# Reading a nanobody interface on YgiN, swap by swap

The target is the quinol monooxygenase YgiN from Bosea sp. AK1, and the binder is a nanobody of 117 residues.

Target sequence: MPASLAERRYVVLVLFTVDPDQAEEFNELMTRSVDLVRSGPGNHCYDFNRDPADPNRFMLYEIFDDEAAWEVHHARPEIAELLRLIKPMQIGKPQRSVWSAPAAL

Starting nanobody: QVQLVESGGGLVQAGDSLRLSCAASGRNVLILNAGWFRQAPGKERERVASIRTFSSKTDYADSVKGRFTISRDNAKRTLYLQMNTLKPEDTAVYYCAATDILKNTYWGQGTQVTVSS

Folding the sequences together gives this model.
Amino acid sequence: MPASLAERRYVVLVLFTVDPDQAEEFNELMTRSVDLVRSGPGNHCYDFNRDPADPNRFMLYEIFDDEAAWEVHHARPEIAELLRLIKPMQIGKPQRSVWSAPAAL
Amino acid sequence: QVQLVESGGGLVQAGDSLRLSCAASGRNVLILNAGWFRQAPGKERERVASIRTFSSKTDYADSVKGRFTISRDNAKRTLYLQMNTLKPEDTAVYYCAATDILKNTYWGQGTQVTVSS
Repeated sequence: MPASLAERRYVVLVLFTVDPDQAEEFNELMTRSVDLVRSGPGNHCYDFNRDPADPNRFMLYEIFDDEAAWEVHHARPEIAELLRLIKPMQIGKPQRSVWSAPAAL
Repeated sequence: QVQLVESGGGLVQAGDSLRLSCAASGRNVLILNAGWFRQAPGKERERVASIRTFSSKTDYADSVKGRFTISRDNAKRTLYLQMNTLKPEDTAVYYCAATDILKNTYWGQGTQVTVSS
């Protein structure tokens, strides 16, 4: 079976709405965490983005080998603590969706 | 490995100013707190100033309040200590320190500051 046709990537899209008083700290934490995530096994993409029309809105675009790779990432102690720190900065729950993508060569 | 390298120490006269720098390099870790410590001969190492790296919150030892200012430049991954109105009592080896999200602490090699009367 050709690798590109048999291998589908696990894609996660997350939309955040953040307390205006904490948006700059949220932005700094998440921006500086990007390389920590990208250095982990099984990550192909981890792009943290800010809405140019609303500075309190953010989008995270993630691509992993598969769901298991995402679960390993999510269980890293550094990531678990990061998630704990950013949870109270958010208004409501983040909107999370999962997608499937072809493997890129 | 995170490496911290201090610079800017030296010999100065009382009343002078110095600016210390601490450059971070190496592995990409999340540093939550950073600060300056000093150790004078025969004394315990003491905290001089600290900053929470993702906010503007700073804290200073009473002996330096109003004279010293801690700041940072995230783009350069550099921590600063502006030391004004130096006194002979400020003579010490100054260390940069940083604590990551998992509570690991990293130390620089230290830089000597000597203030002559």

The site is helical. One stretch of the target supplies E25, E28, L29, R32, S33, D35, L36 and S39, and another supplies P77, E78, E81, L82 and L85, making a surface of leucines among mostly acidic residues. Nothing here has been tested at the bench: all structures and effects on binding are computed.

Numbering is sequential along each chain, with no antibody scheme. At the start, the nanobody's CDR1 places N28 on target D35 and L30 on target R32, while F54 in CDR2 lies against target E25, E28 and L29. From CDR3, I101 and L102 cover the second stretch. Framework N74 hydrogen-bonds to target E28 and R32, and framework R72 sits near the like charge of that same arginine.

Each variant is compared with the template, meaning the best design so far. Swaps always refer to the nanobody.

## L30H

L30 in CDR1 rests against target R32. Putting histidine there is expected to hurt. The variant has no reliable docked position, perhaps because a polar ring is a poor substitute for leucine against the aliphatic stem of the arginine.

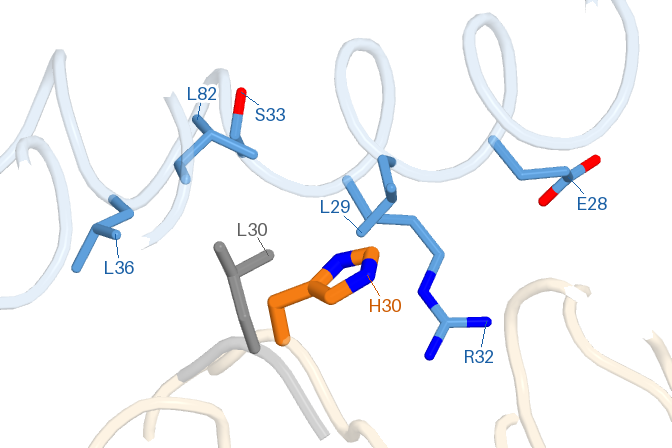
L30H near target L29, R32 and L36, with the old side chain gray, the new one orange and target residues blue. The close-ups each come from a single predicted structure, whose polar contacts are dashed; the text counts only contacts that most of the models share.

## R27H

R27, also in CDR1, has no lasting contact with the target. The calculation favors histidine here, and R27H becomes the template. H27 makes no steady contact either, but nanobody L30 now also packs against target L29. The benefit may be indirect, through the way the loop settles.

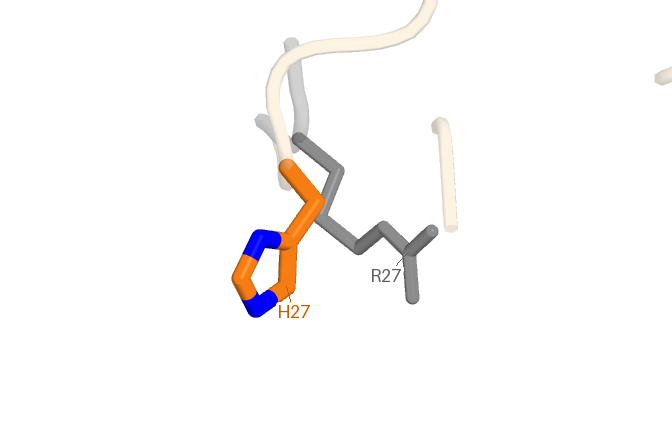
R27H, with no target residue near enough to draw.

## T53V

T53 in CDR2 holds no steady contact, and valine replaces its hydroxyl with a methyl. The calculation is essentially indifferent, so threonine stays. V53 only grazes target R32, which suggests that the hydroxyl matters little in this pose.

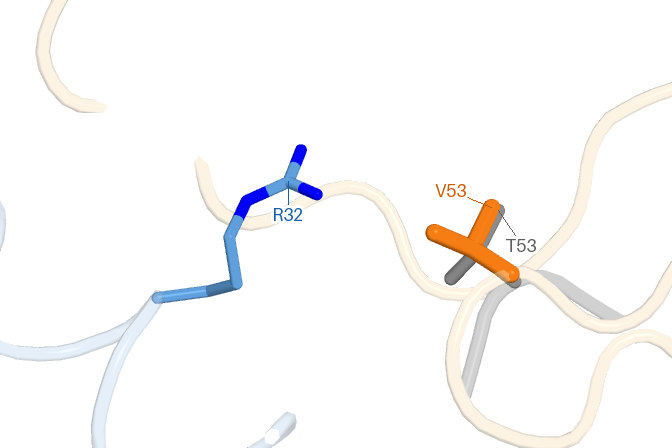
T53V beside target R32.

## N28G

In the current template, N28 of CDR1 just brushes target D35 and L36. Removing its side chain is expected to make no real difference, and the swap is not adopted. G28 still skims target L36, while nanobody L30 trades target L29 for S33. The loop seems to rearrange without net gain.

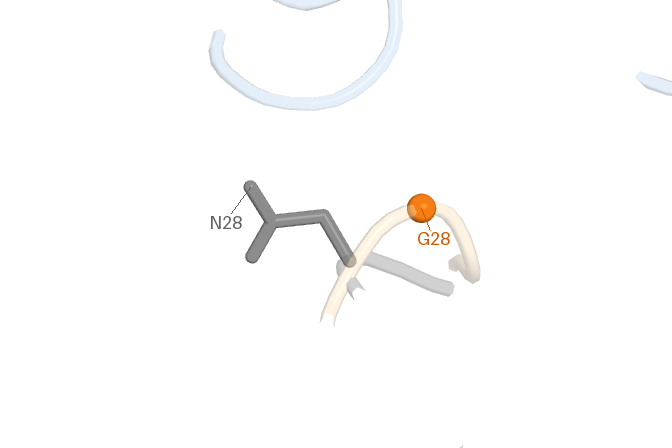
N28G, with no target residue within drawing range.

## F54D

The F54 ring in CDR2 lies against target E25 and E28. Aspartate is strongly disfavored by the calculation. No convincing complex emerges, plausibly because the swap sets a carboxylate beside glutamates that would repel it.

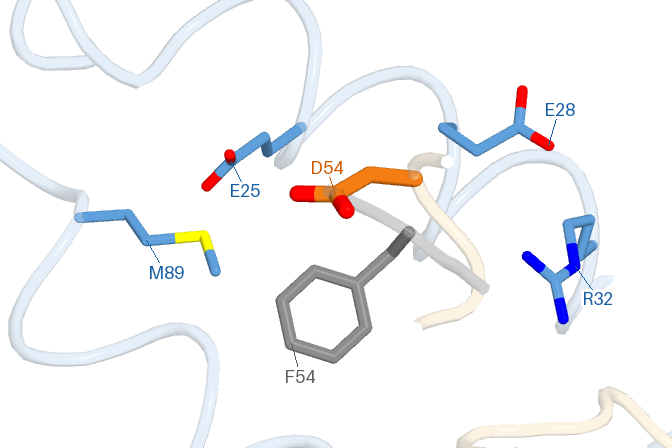
F54D with target E25, E28 and R32.

## L32Y

Nanobody L32, in CDR1, makes only glancing contact with target L29 and L85. Tyrosine is expected to hurt badly, and the nanobody can no longer be placed with confidence. Light contact need not mean spare room: a rigid ring may crowd the target's leucines or disturb its own loop.

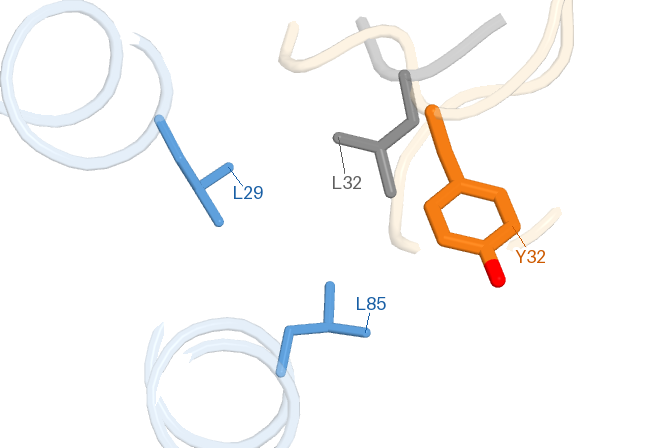
L32Y facing target L29 and L85.

## F54R

This variant puts a positive charge where F54 meets target E25 and E28. The calculation strongly disfavors it and finds no dependable binding mode. Complementing the glutamates looks attractive on paper, but target L29 and R32 are also nearby. With aspartate faring badly too, the spot appears unsuited to a charge of either sign.

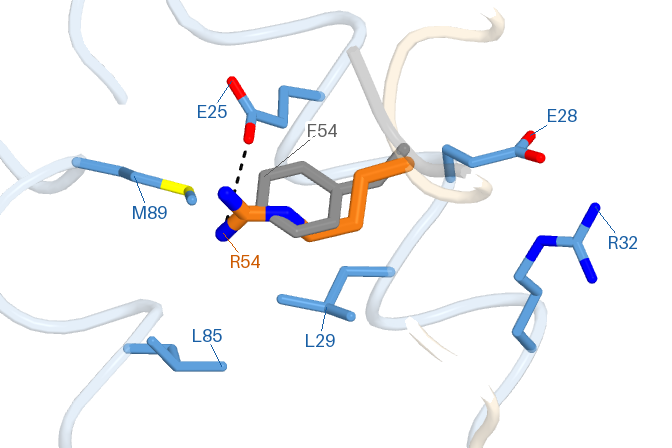
F54R among target E25, E28, L29 and R32.

## L30G

L30 packs against target L29 and R32 in the template, and glycine removes that side chain entirely. A large penalty is expected. The docking becomes uncertain, as it does with histidine, so leucine's nonpolar bulk probably helps anchor CDR1.

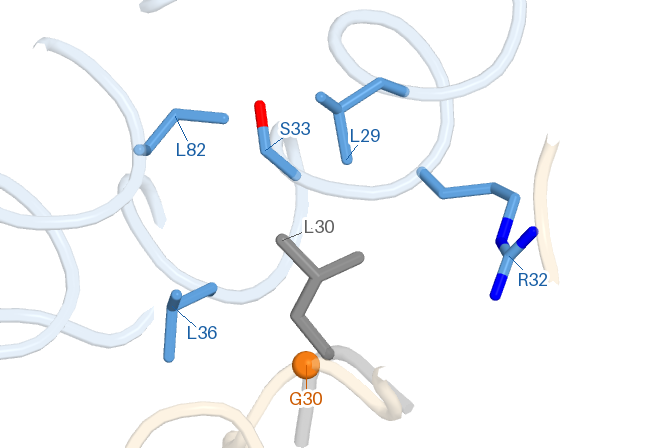
L30G with target L29, R32, S33 and L36.

## S55W

S55 in CDR2 sits against target E25. Tryptophan is disfavored by the calculation. W55 finds no steady partner, nanobody L30 shifts from target L29 to S33, and nanobody T53 comes to rest on target R32. The indole probably cannot fit where serine does, and the interface adjusts around it.

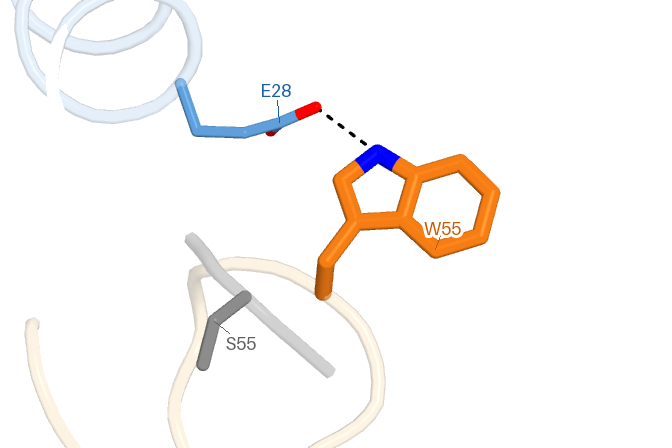
S55W near target E28.

## S55T

Threonine is a gentler change to the serine on target E25, keeping the hydroxyl and adding a methyl. It too is expected to hurt. T55 still packs against E25, so the contacts offer no explanation. Both replacements are larger than serine, which hints at a size limit.

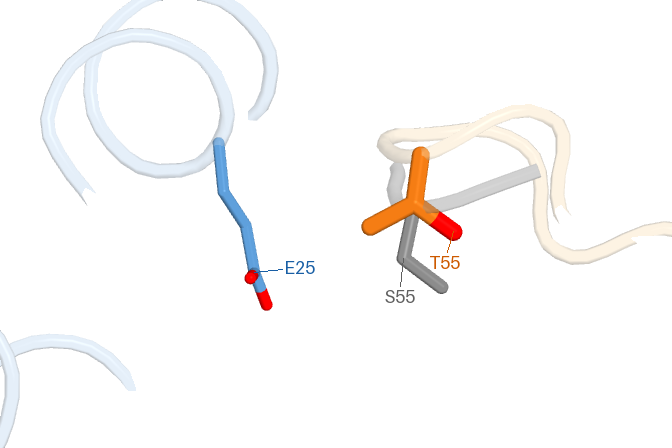
S55T beside target E25.

## L32W

Here tryptophan replaces the nanobody leucine that skims target L29 and L85. The calculation disfavors it heavily, and the complex is left poorly defined. As with tyrosine, the likely trouble is an aromatic ring too large for the space.

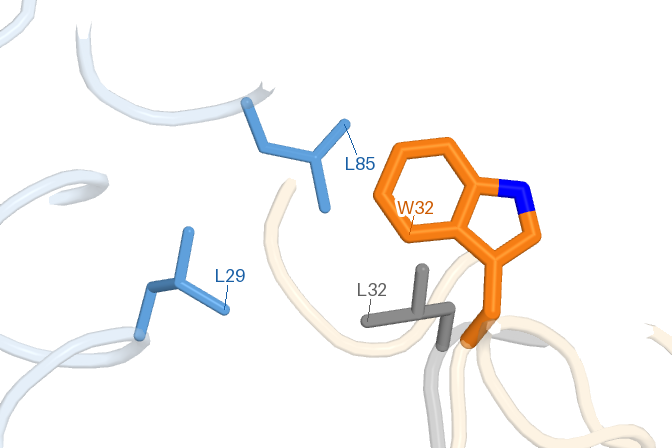
L32W with target L29 and L85.

## I101M

I101 in CDR3 nestles among target E78, E81, L82 and L85. Methionine, though similarly hydrophobic, is expected to hurt a great deal. No trustworthy placement remains, suggesting that this patch needs the compact, branched shape of isoleucine as well as its nonpolar character.

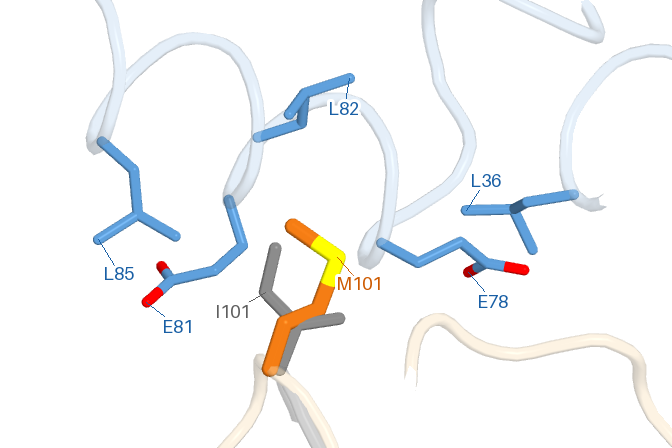
I101M among target E78, E81, L82 and L85.

## F54A

Alanine trims F54, which lies on target E25 and E28, down to a methyl. This swap is favored by the calculation, and the template becomes R27H/F54A. A54 packs against target E25 and L29. The ring is evidently dispensable in the model, and a small, uncharged side chain may let CDR2 sit closer to the leucine without bringing the charge that aspartate or arginine would.

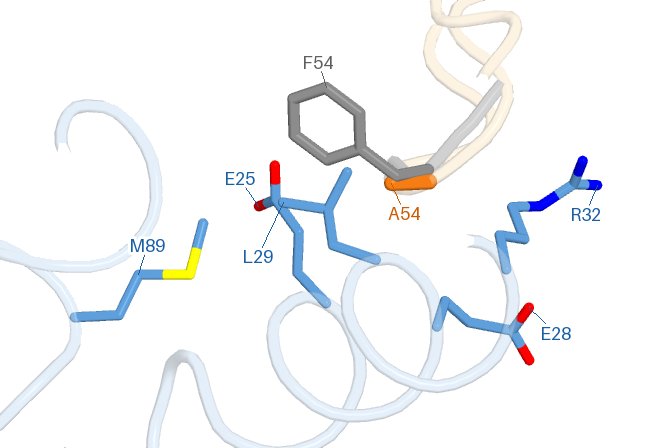
F54A with target E25, E28, L29 and R32.

## I101P

I101 still contacts target E78, E81, L82 and L85 in the new template. Proline is strongly disfavored, and the calculation cannot settle on a bound arrangement. Its ring offers less reach and constrains the backbone, either of which could spoil the fit of CDR3.

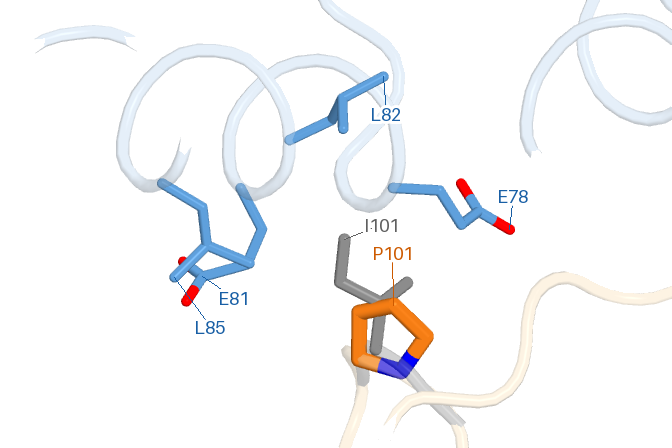
I101P with target E78, E81, L82 and L85.

## L32F/L102D

Nanobody L32 lightly touches target L29 and L85, while L102 in CDR3 rests on target P77 and E78. Together the swaps are expected to hurt severely, and no credible docking survives. Phenylalanine is another aromatic at position 32, and aspartate brings negative charge toward target E78. Either could be responsible, and this variant cannot separate them.

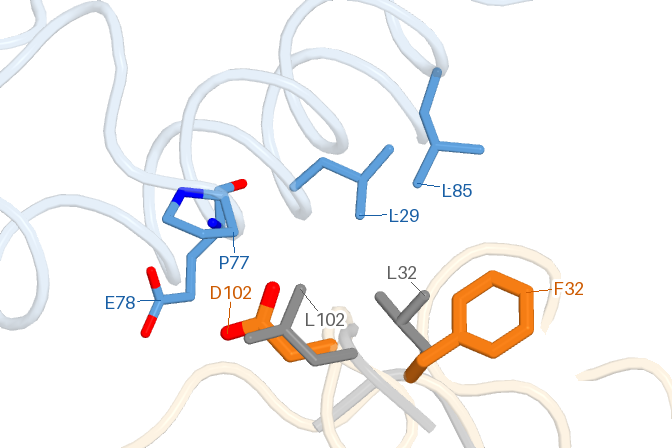
L32F/L102D with target L29, P77, E78 and L85.

## I101W

Tryptophan offers much more surface to target E78, E81, L82 and L85 than I101 does. The calculation comes out strongly against it, leaving the nanobody's position unresolved. A flexible chain, a constrained ring and a large aromatic have now all fared badly here, pointing to a close match with isoleucine's shape.

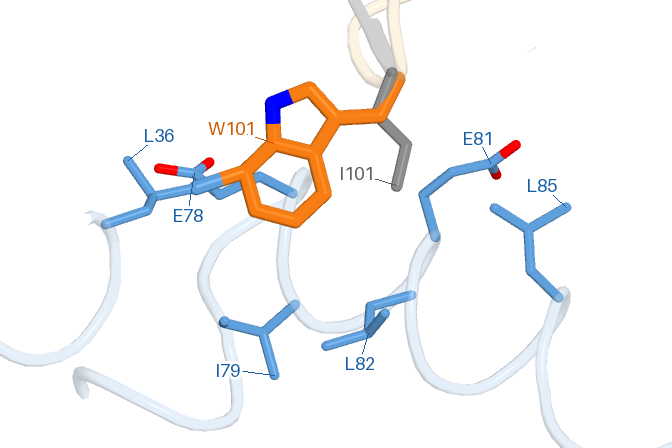
I101W near target L36, E78, E81, L82 and L85.

## N28Y/T53S

Nanobody N28 now brushes target D35, L36 and S39, and T53 grazes target R32. The pair of swaps is disfavored by the calculation. Yet Y28 packs against target D35 and S39, and S53 both packs on target R32 and hydrogen-bonds to it. These closer contacts do not account for the result, and neither swap can be singled out.

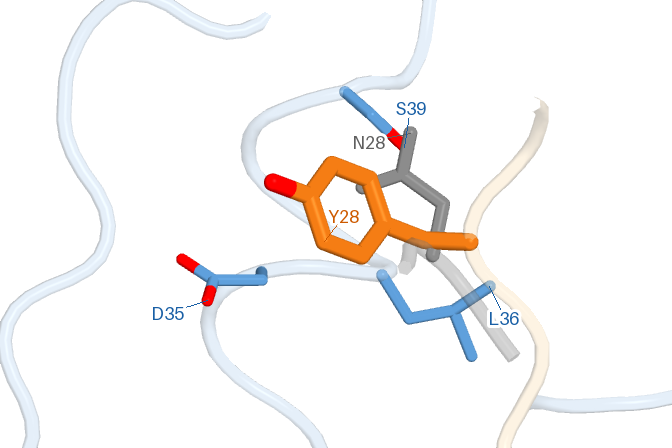
N28Y, from the N28Y/T53S variant, with target D35, L36 and S39.

## N28G on the R27H/F54A template

Glycine again replaces N28, with its light touches on target D35, L36 and S39. This time it is expected to help, and the template becomes R27H/N28G/F54A. The G28 backbone hydrogen-bonds to target D35, nanobody H27 packs against that same residue, and nanobody L30 reaches target L36. Glycine probably lets CDR1 draw nearer the helix. The only difference from the earlier, neutral attempt is F54A, so the value of this swap seems to depend on how CDR2 sits.

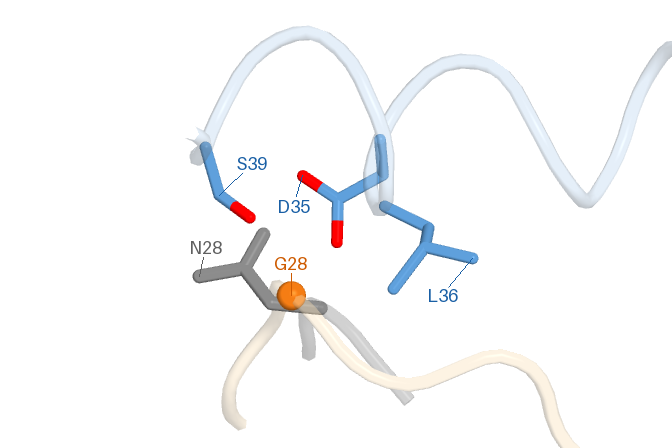
N28G with target D35, L36 and S39.

## A34V/D100E

Neither A34 in CDR1 nor D100 in CDR3 has a steady contact with the target. The calculation favors the pair, and both are carried forward. V34 and E100 also lack steady contacts, and nanobody N74 loses its hydrogen bond to target E28. The interface does not explain the gain. Better internal support for the loops is possible, but neither swap can be credited alone.

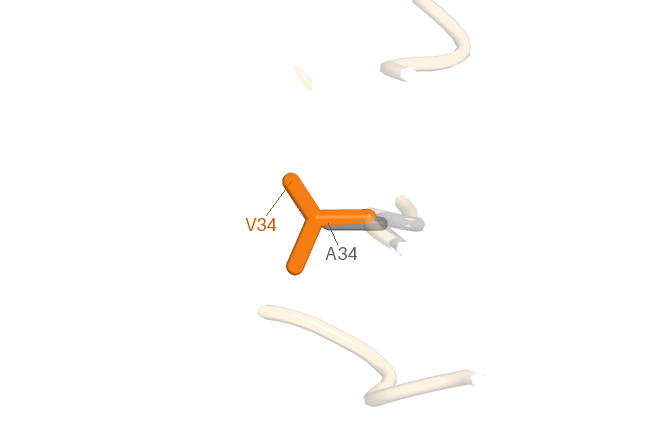
A34V, from the A34V/D100E variant, with no target residue close enough to show.

## The resulting design

The best design overall is R27H/N28G/A34V/F54A/D100E. It is strongly favored over the start by the calculation, although its predicted interface is only moderately confident.

Final nanobody: QVQLVESGGGLVQAGDSLRLSCAASGHGVLILNVGWFRQAPGKERERVASIRTASSKTDYADSVKGRFTISRDNAKRTLYLQMNTLKPEDTAVYYCAATEILKNTYWGQGTQVTVSS

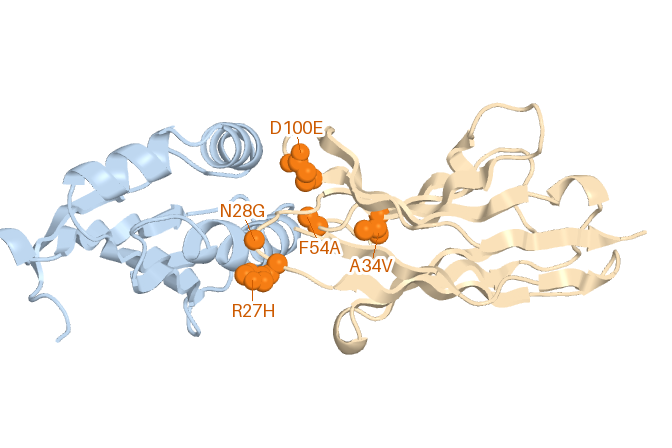
The whole final complex, with the target pale blue, the nanobody pale orange and the side chains that differ from the start as orange spheres.

## What this target wants

The predictions favor an interface carried by branched aliphatic side chains. Nanobody L30 lies across target L29, R32, S33 and L36, and I101 fits among target E78, E81, L82 and L85. Every replacement tried at either position is disfavored. Nanobody L102 covers target P77 and E78, though its importance is never tested alone.

Around those anchors, the predictions favor small residues on the nanobody: alanine at 54 against target L29, serine at 55 against target E25 and, once A54 is present, glycine at 28. The G28 backbone and H27 both hydrogen-bond to target D35. Target R32 is met by nanobody T53 and a hydrogen bond from N74, while the like charge of framework R72 remains nearby and untested. V34 and E100 are favored as a pair, without steady contact.

The changes to avoid, by these calculations, are large aromatics at nanobody positions 32, 55 and 101, a charge of either sign at 54, and even conservative-looking swaps such as S55T and I101M. The modelled site rewards a close fit more than added bulk.